# Minibinder design against a Planctomycetota Hpt domain

The residue that sets this site apart is a histidine, exposed on a helix among arginines and methionines. Hpt domains use a histidine to pass phosphate groups along bacterial signalling chains. The target is an Hpt domain protein from Planctomycetota, and the binder is a 79-residue minibinder. Nothing here is measured: the structures are computed, and each verdict on binding rests on how a structure prediction model rates the interface.

Target sequence: MTSTTTTNSSIIDYDELIDRMMGSAAMASRMLKRFVETARVDCDDLESTVRLGDKSTLSSLAHRHKGTARTMAMPRVAEVAAELERRAHSDSTSELLGLVDELRQLHGEVSRIEEIGLSNLPCNQGREE

Starting binder sequence: EEEEDDDDLDELIKKLLRKFDFLEDYYPNDDDATRIIGKAKEAIANGDVEELIDDIRDGDDFAADYIIILVERLKKRSQ

A model of the two together, with the target as the first chain:
Amino acid sequence: MTSTTTTNSSIIDYDELIDRMMGSAAMASRMLKRFVETARVDCDDLESTVRLGDKSTLSSLAHRHKGTARTMAMPRVAEVAAELERRAHSDSTSELLGLVDELRQLHGEVSRIEEIGLSNLPCNQGREE
Amino acid sequence: EEEEDDDDLDELIKKLLRKFDFLEDYYPNDDDATRIIGKAKEAIANGDVEELIDDIRDGDDFAADYIIILVERLKKRSQ
């Protein structure tokens, strides 16, 4: 087993992303740009919902964000969204806002990858910055 | 019907349906996502991508964009 370390060392799993985009690197780049363009609004919506205390809506929005992250092959983003979904009914507002802050930081990392370009990263995916 | 090429088209349709099934796992109670996926399946059967794009532009921008791109590949293949 040559891959004993987690594939999560890169925030985007390039091979999985290409598969979800039907083999198209061009499609992957377009969808990554779309993800980055909507990321702030998504996190603002999550934060507002946490502050309103609407736990049912929060769980639904987190579940949706998890799906978006999995479609984009972003396992760390998906894991934080899954935590938010799972803990929506049990955690305090402060703890839930902490998870939204984690999402915002991960989205910042994704935005930097989008700026650099996916084609410029594949040979460096296994290395941390 | 007149552009029916069962060998290639059937396999592409199966791939697209698996991608749509994946989306349904994360949008099971979202009326917009359910409507969009249903319309996408209908567009696959009829090859009418233009009507689909117009119909789903008001939905979830990410899911709509993903489905539009997938269906466009099908439309291109069936022509």

The histidine is H63 of the target. Near it lie the target's R64, G67, T68, R70 and T71, and further along are R20, R30 and R34 with the methionines M21, M22, M27, M31 and M72. The starting binder covers this surface with its helices 1 and 4 and the loop after helix 1. Each variant below is compared with the working design, meaning the best one so far.

## 1. L12K and D65N

With L12K and D65N installed, the binder is predicted to prove far inferior to the working design, which stays unchanged. In the working design, L12 on helix 1 rests against the target's M22, while D65 on helix 4 forms a salt bridge with the target's R34. The model finds no placement it trusts for either new residue. A plausible reason is that K12 brings charge to a greasy contact and N65 gives up the charge that pairs with R34, but the two changes are not separated.

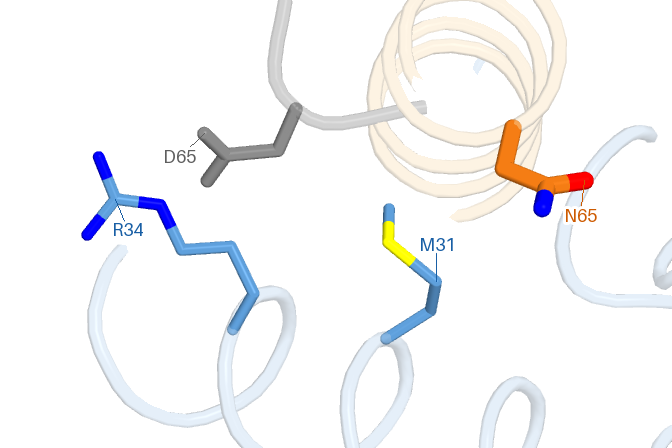
D65N in close-up, laid onto the earlier design's pose, with the old side chain gray, the new one orange and the target's M31 and R34 blue. Each close-up shows one of several predicted models, with close polar atoms joined by dashes; a bond that most other predictions lack is treated as absent in the text.

## 2. D61E

Against the working design, D61E likely loses on binding, by the model's reckoning, and is not kept. D61 sits in the loop before helix 4 and has no steady contact with the target. E61 keeps the negative charge on a longer side chain, but its position is not predicted with confidence. The contacts do not explain the result.

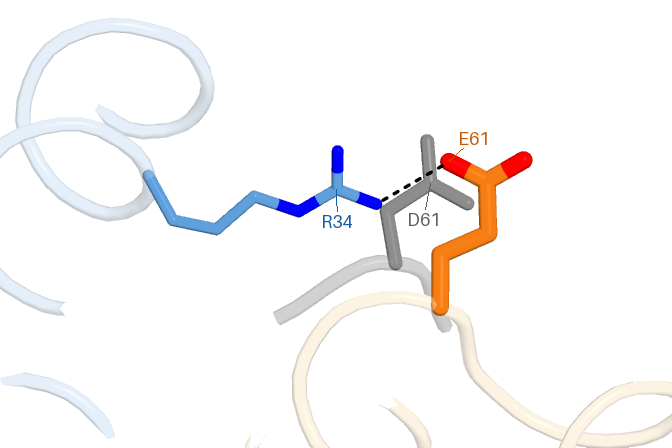
D61E in close-up, with the target's R34.

## 3. Y26F

On this prediction, Y26F would make binding weaker, so Y26 stays. Near the end of helix 1, Y26 lies against the target's K66, G67 and R70 and hydrogen-bonds to R70; its backbone also bonds to H63. F26 has no trustworthy pose. The likely cost is the hydroxyl, without which the side chain cannot make the hydrogen bond to R70.

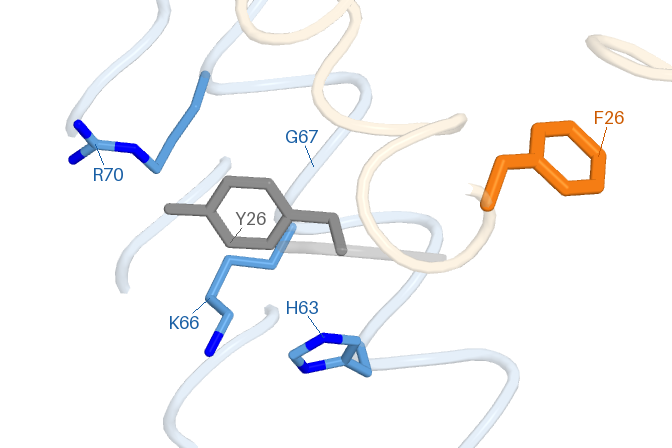
Y26F in close-up, laid onto the earlier design's pose, with the target's H63, K66, G67 and R70.

## 4. Y26F and R73F

Taken together, Y26F and R73F appear to favor binding, with a large predicted gain, and both are carried forward. F26 now lies against the target's R20, R70 and T71. On helix 4, R73 had touched M22 and hydrogen-bonded to its backbone; F73 gives up that bond and rests on M22 and M27. Elsewhere, the binder's F62 gains contact with R34 while F22 loses R20. An aromatic ring probably suits the two methionines better than a charged side chain does. Y26F alone was predicted to be worse, but R73F has not been tested alone, so the gain belongs to the pair.

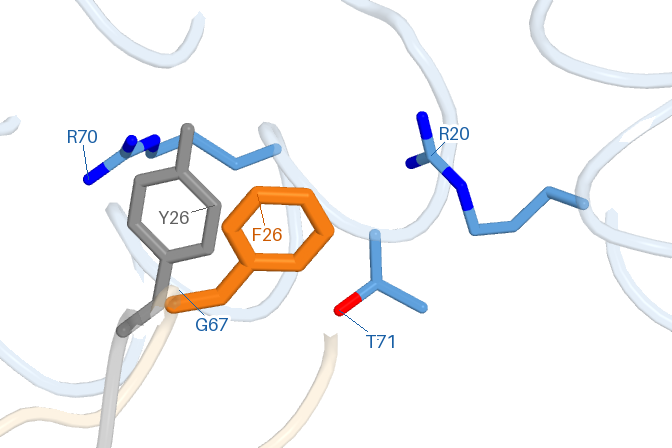
Y26F in close-up, with the old binder laid onto the new pose and the target's R20, G67, R70 and T71.

## 5. F26Y and D65F

Engineered into the working design, F26Y and D65F are predicted to loosen binding to the target severely, and neither is kept. F26 touches the target's R20, R70 and T71, and D65 holds its salt bridge with R34. Neither replacement is placed with confidence. F65 cannot offer R34 a negative charge, which may be part of the problem, though the pair does not show which change does the harm.

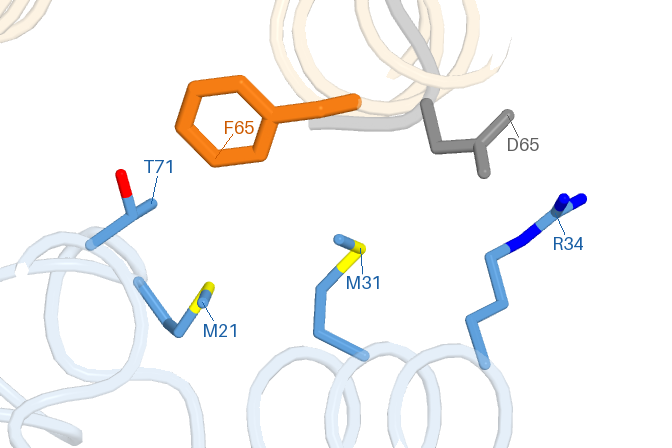
D65F in close-up, laid onto the earlier design's pose, with the target's M21, M31, R34 and T71.

## 6. L16V and D61E

With L16V and D61E installed, the binder is predicted to prove superior, and both changes join the working design. L16, on helix 1, only grazes the target's M22, whereas the smaller V16 makes a proper contact with it. Residue 61 brushes R64 both before and after. The visible improvement is therefore at position 16, where a compact greasy side chain may fit M22 better, but the variant does not isolate either change.

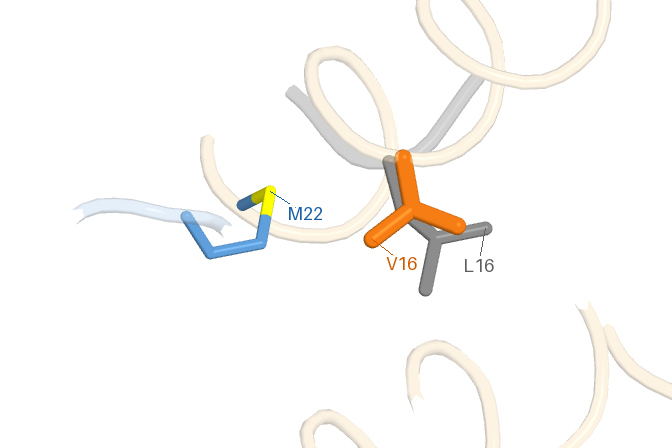
L16V in close-up, with the target's M22.

## 7. Y27Q and L70I

Against the working design, Y27Q with L70I likely loses on binding, and the predicted drop is large; neither is kept. Y27, at the end of helix 1, lies on the target's R64 and G67 and hydrogen-bonds to T68, including its backbone. L70, on helix 4, touches M22. Neither new side chain has a reliable pose. Glutamine is polar but lacks the aromatic ring, which may matter beside R64 and G67; L70I could also contribute.

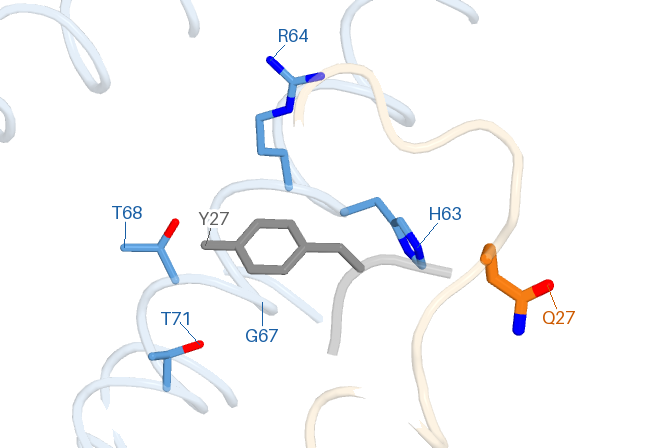
Y27Q in close-up, laid onto the earlier design's pose, with the target's H63, R64, G67, T68 and T71.

## 8. N29K

On this prediction, N29K would make binding weaker, and N29 stays. This loop residue has no steady contact with the target, as asparagine or as lysine. Around it, the binder's E61 gains a salt bridge with R64, but Y27 loses a hydrogen bond to T68 and F62 loses R34. With K29 itself idle, those losses may outweigh the new salt bridge.

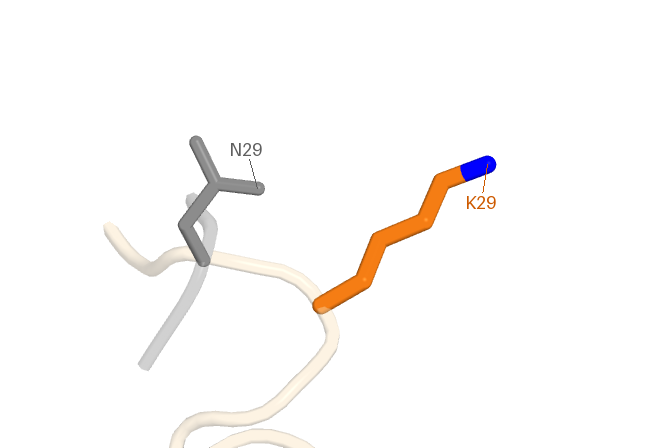
N29K in close-up, with the old binder laid onto the new pose and no target residue close enough to be drawn.

## 9. F26Y

Taken on its own, F26Y appears to disfavor binding strongly, by prediction, so F26 is retained. F26 touches the target's R20, G67, R70 and T71, while Y26 keeps only R70. Nearby, Y27 loses R64 and a hydrogen bond to T68, and P28 loses H63. The added hydroxyl is polar and may not suit the way this design now sits, even though the starting design accommodated it.

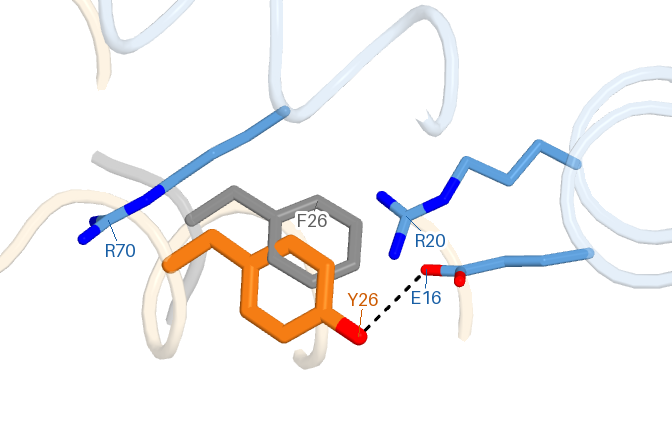
F26Y in close-up, with the old binder laid onto the new pose and the target's E16, R20 and R70.

## 10. L70F

Engineered into the working design, the L70F change is predicted to loosen binding to the target by a wide margin, and L70 stays. L70 touches the target's M22 from helix 4. F70 is just as greasy but bulkier, and the model cannot place it reliably. Size, rather than polarity, is the likelier trouble.

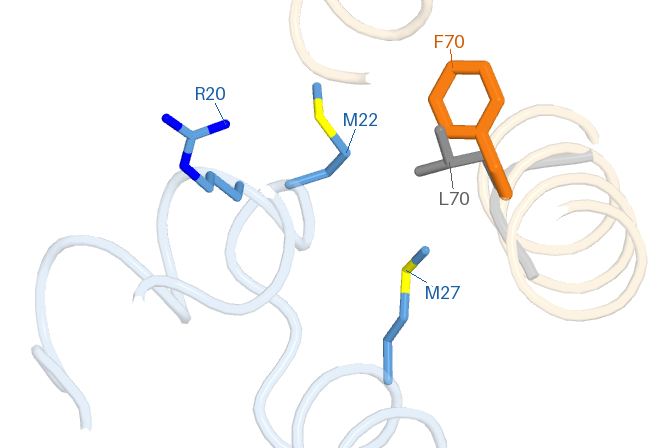
L70F in close-up, with the target's R20, M22 and M27.

## 11. P28K

With P28K installed, the binder is predicted to prove superior, and K28 enters the working design. P28, in the loop after helix 1, rests on the target's H63 and bonds to it through its backbone. K28 keeps the backbone bond but not the side-chain contact. Meanwhile the binder's L23 gains contact with T71. These modest shifts do not clearly account for the gain.

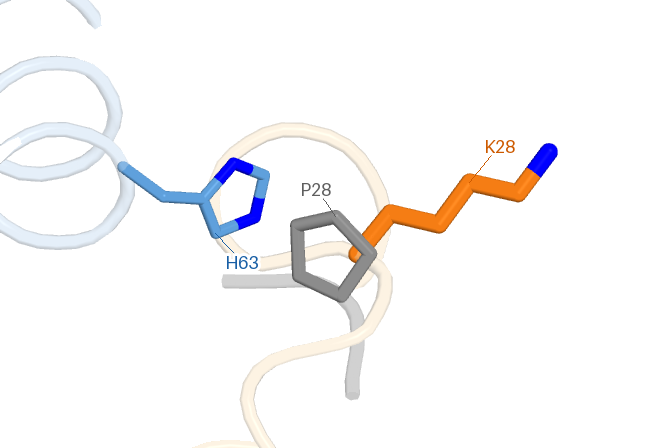
P28K in close-up, with the target's H63.

## 12. K19N and E61R

Against the working design, K19N with E61R likely loses on binding, with a large predicted deficit, and neither is kept. K19, on helix 1, forms a salt bridge with the target's D19, hydrogen-bonds to its backbone and lies on R20 and M22. N19 merely brushes R20 and M22. R61 has no steady contact where E61 had grazed R64. F22 gains R20 and R70, but F26 loses T71 and K28 loses its backbone bond to H63. Asparagine carries no charge to pair with D19, a likely part of the loss, though E61R may add to it.

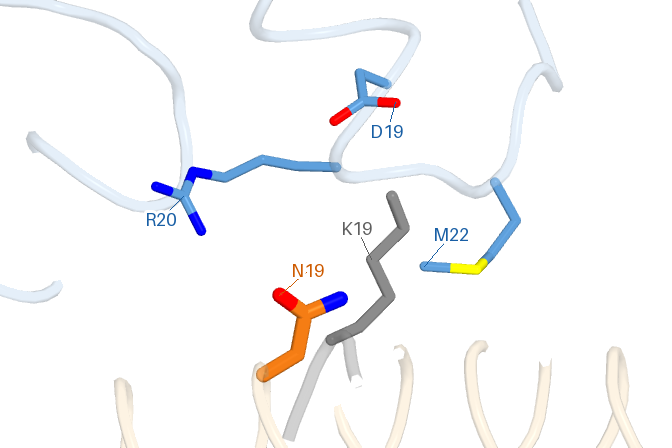
K19N in close-up, from the variant that also carries E61R, with the target's D19, R20 and M22.

## 13. D65E

On this prediction, D65E would make binding no different, and D65 stays. D65 pairs with the target's R34 and touches M31. E65 keeps those contacts and adds a salt bridge with R30. The shared negative charge probably explains why the two are so alike; the extra salt bridge brings no predicted advantage.

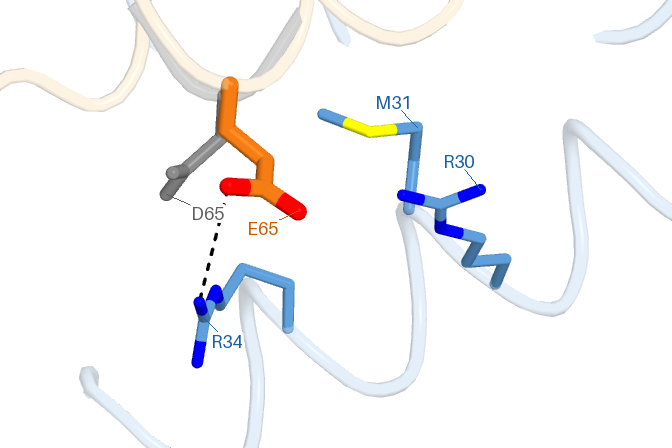
D65E in close-up, with the target's R30, M31 and R34.

## 14. K19N

Taken on its own, K19N appears to disfavor binding, with a large predicted loss, and K19 stays. N19 again gives up both bonds to the target's D19 and only skims R20 and M22. The binder's K15 picks up a salt bridge with D19, but L23 and F26 lose T71, and Y27 loses G67. The missing positive charge at position 19 is the likely cause, and K15 does not seem to make up for it.

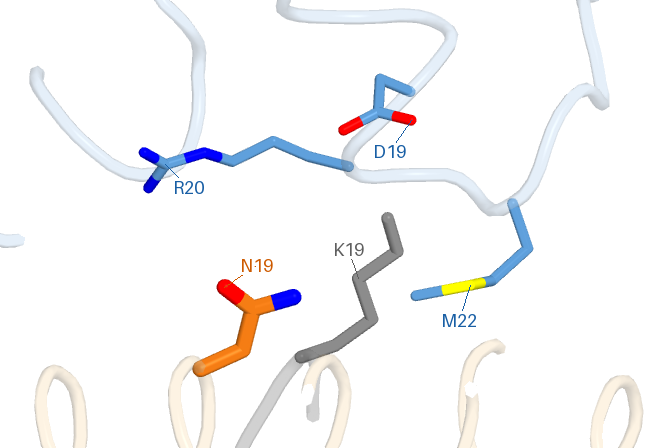
K19N in close-up, as a single change, with the target's D19, R20 and M22.

## 15. N29K

Engineered into the working design, the N29K change is predicted to tighten binding to the target, and K29 is carried forward. N29 makes no steady contact. K29 rests on the target's H63, bonds to it through its backbone and forms a salt bridge with E85. That pairing of opposite charges probably helps. The same change was predicted to be harmful when P28 was its neighbor and K29 touched nothing, so its value depends on the surrounding design.

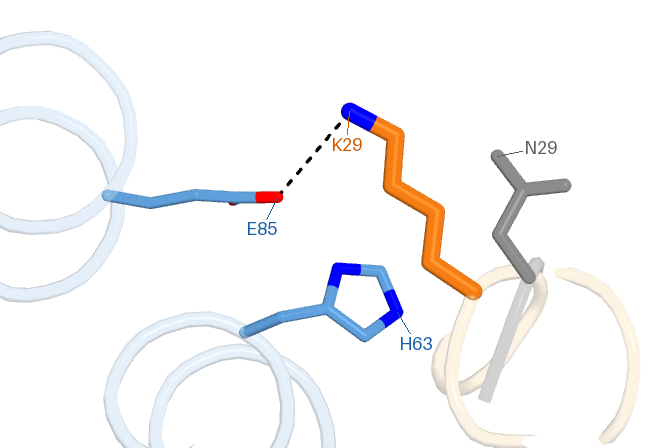
N29K in close-up, with the target's H63 and E85.

## 16. D30V and I69S

With D30V and I69S installed, the binder is predicted to prove far inferior, and neither change is kept. D30, in the loop after helix 1, forms a salt bridge with the target's R64. I69, on helix 4, lies on M27, R30 and M31. The model has no dependable position for V30 or S69. Valine cannot pair with R64 and serine is small and polar beside methionines, so either change could plausibly hurt.

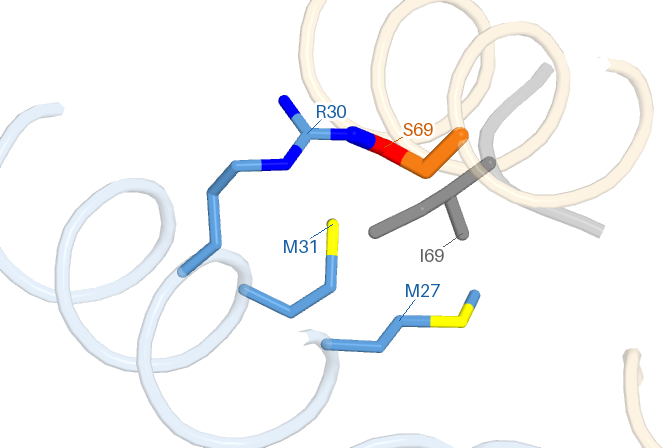
I69S in close-up, with the target's M27, R30 and M31.

## 17. I44V

Against the working design, I44V likely ties on binding, according to the model, and I44 stays. Position 44 is on helix 2 and has no steady contact with the target with either residue. Valine is only slightly smaller than isoleucine and equally greasy, so a small change away from the interface probably leaves the contacts undisturbed.

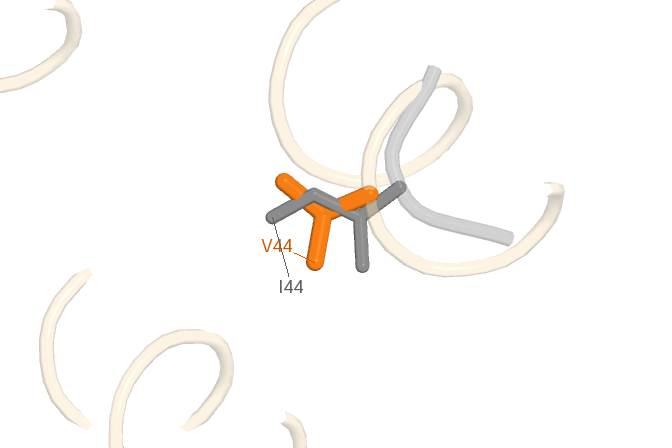
I44V in close-up, with no target residue close enough to be drawn.

## The best design

The best design is the working design after N29K. It carries L16V, Y26F, P28K, N29K, D61E and R73F, and is predicted to bind far better than the start.

Final binder sequence: EEEEDDDDLDELIKKVLRKFDFLEDFYKKDDDATRIIGKAKEAIANGDVEELIDDIRDGDEFAADYIIILVEFLKKRSQ

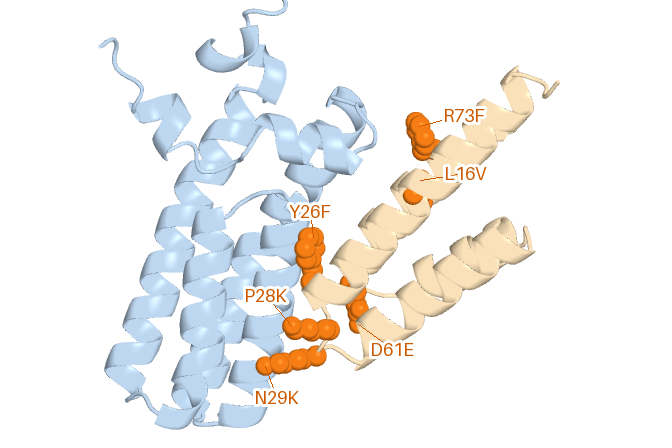
The whole final complex, with the target pale blue, the binder pale orange and the side chains that differ from the start shown as orange spheres.

## What this target wants from a binder

The predictions favor a binder that matches charge to charge around the rim and lays greasy or aromatic side chains on the methionines. Position 19 gives the clearest lesson: keep a lysine facing the target's D19, because asparagine is predicted to be much worse even as a single change. Position 65 wants a negative charge toward R34, and aspartate and glutamate serve about equally. Neutral replacements there fared badly, but only alongside other changes. D30 and D32, both paired with R64, and D25, paired with R70, follow the same logic, though only D30 was varied, and never alone.

On helix 4, F62, I69 and F73 cover the methionines, and the predictions favor keeping them greasy. The support for F73 comes from a pair, and the case against serine at 69 does too. At position 70, leucine is preferred to the bulkier phenylalanine. On helix 1, V16 touches M22, but its benefit was never separated from that of E61.

Beside H63, context matters most. F26 is favored once F73 is present, yet was predicted to be worse in the starting design. K29 is favored next to K28, where it reaches E85, but not next to P28. Y27 is best left as tyrosine, with the caution that glutamine was tried only together with L70I. What to avoid, on these predictions, is losing the charge at 19, adding bulk at 70, or assuming that a change at 26 or 29 will behave the same way in a different design.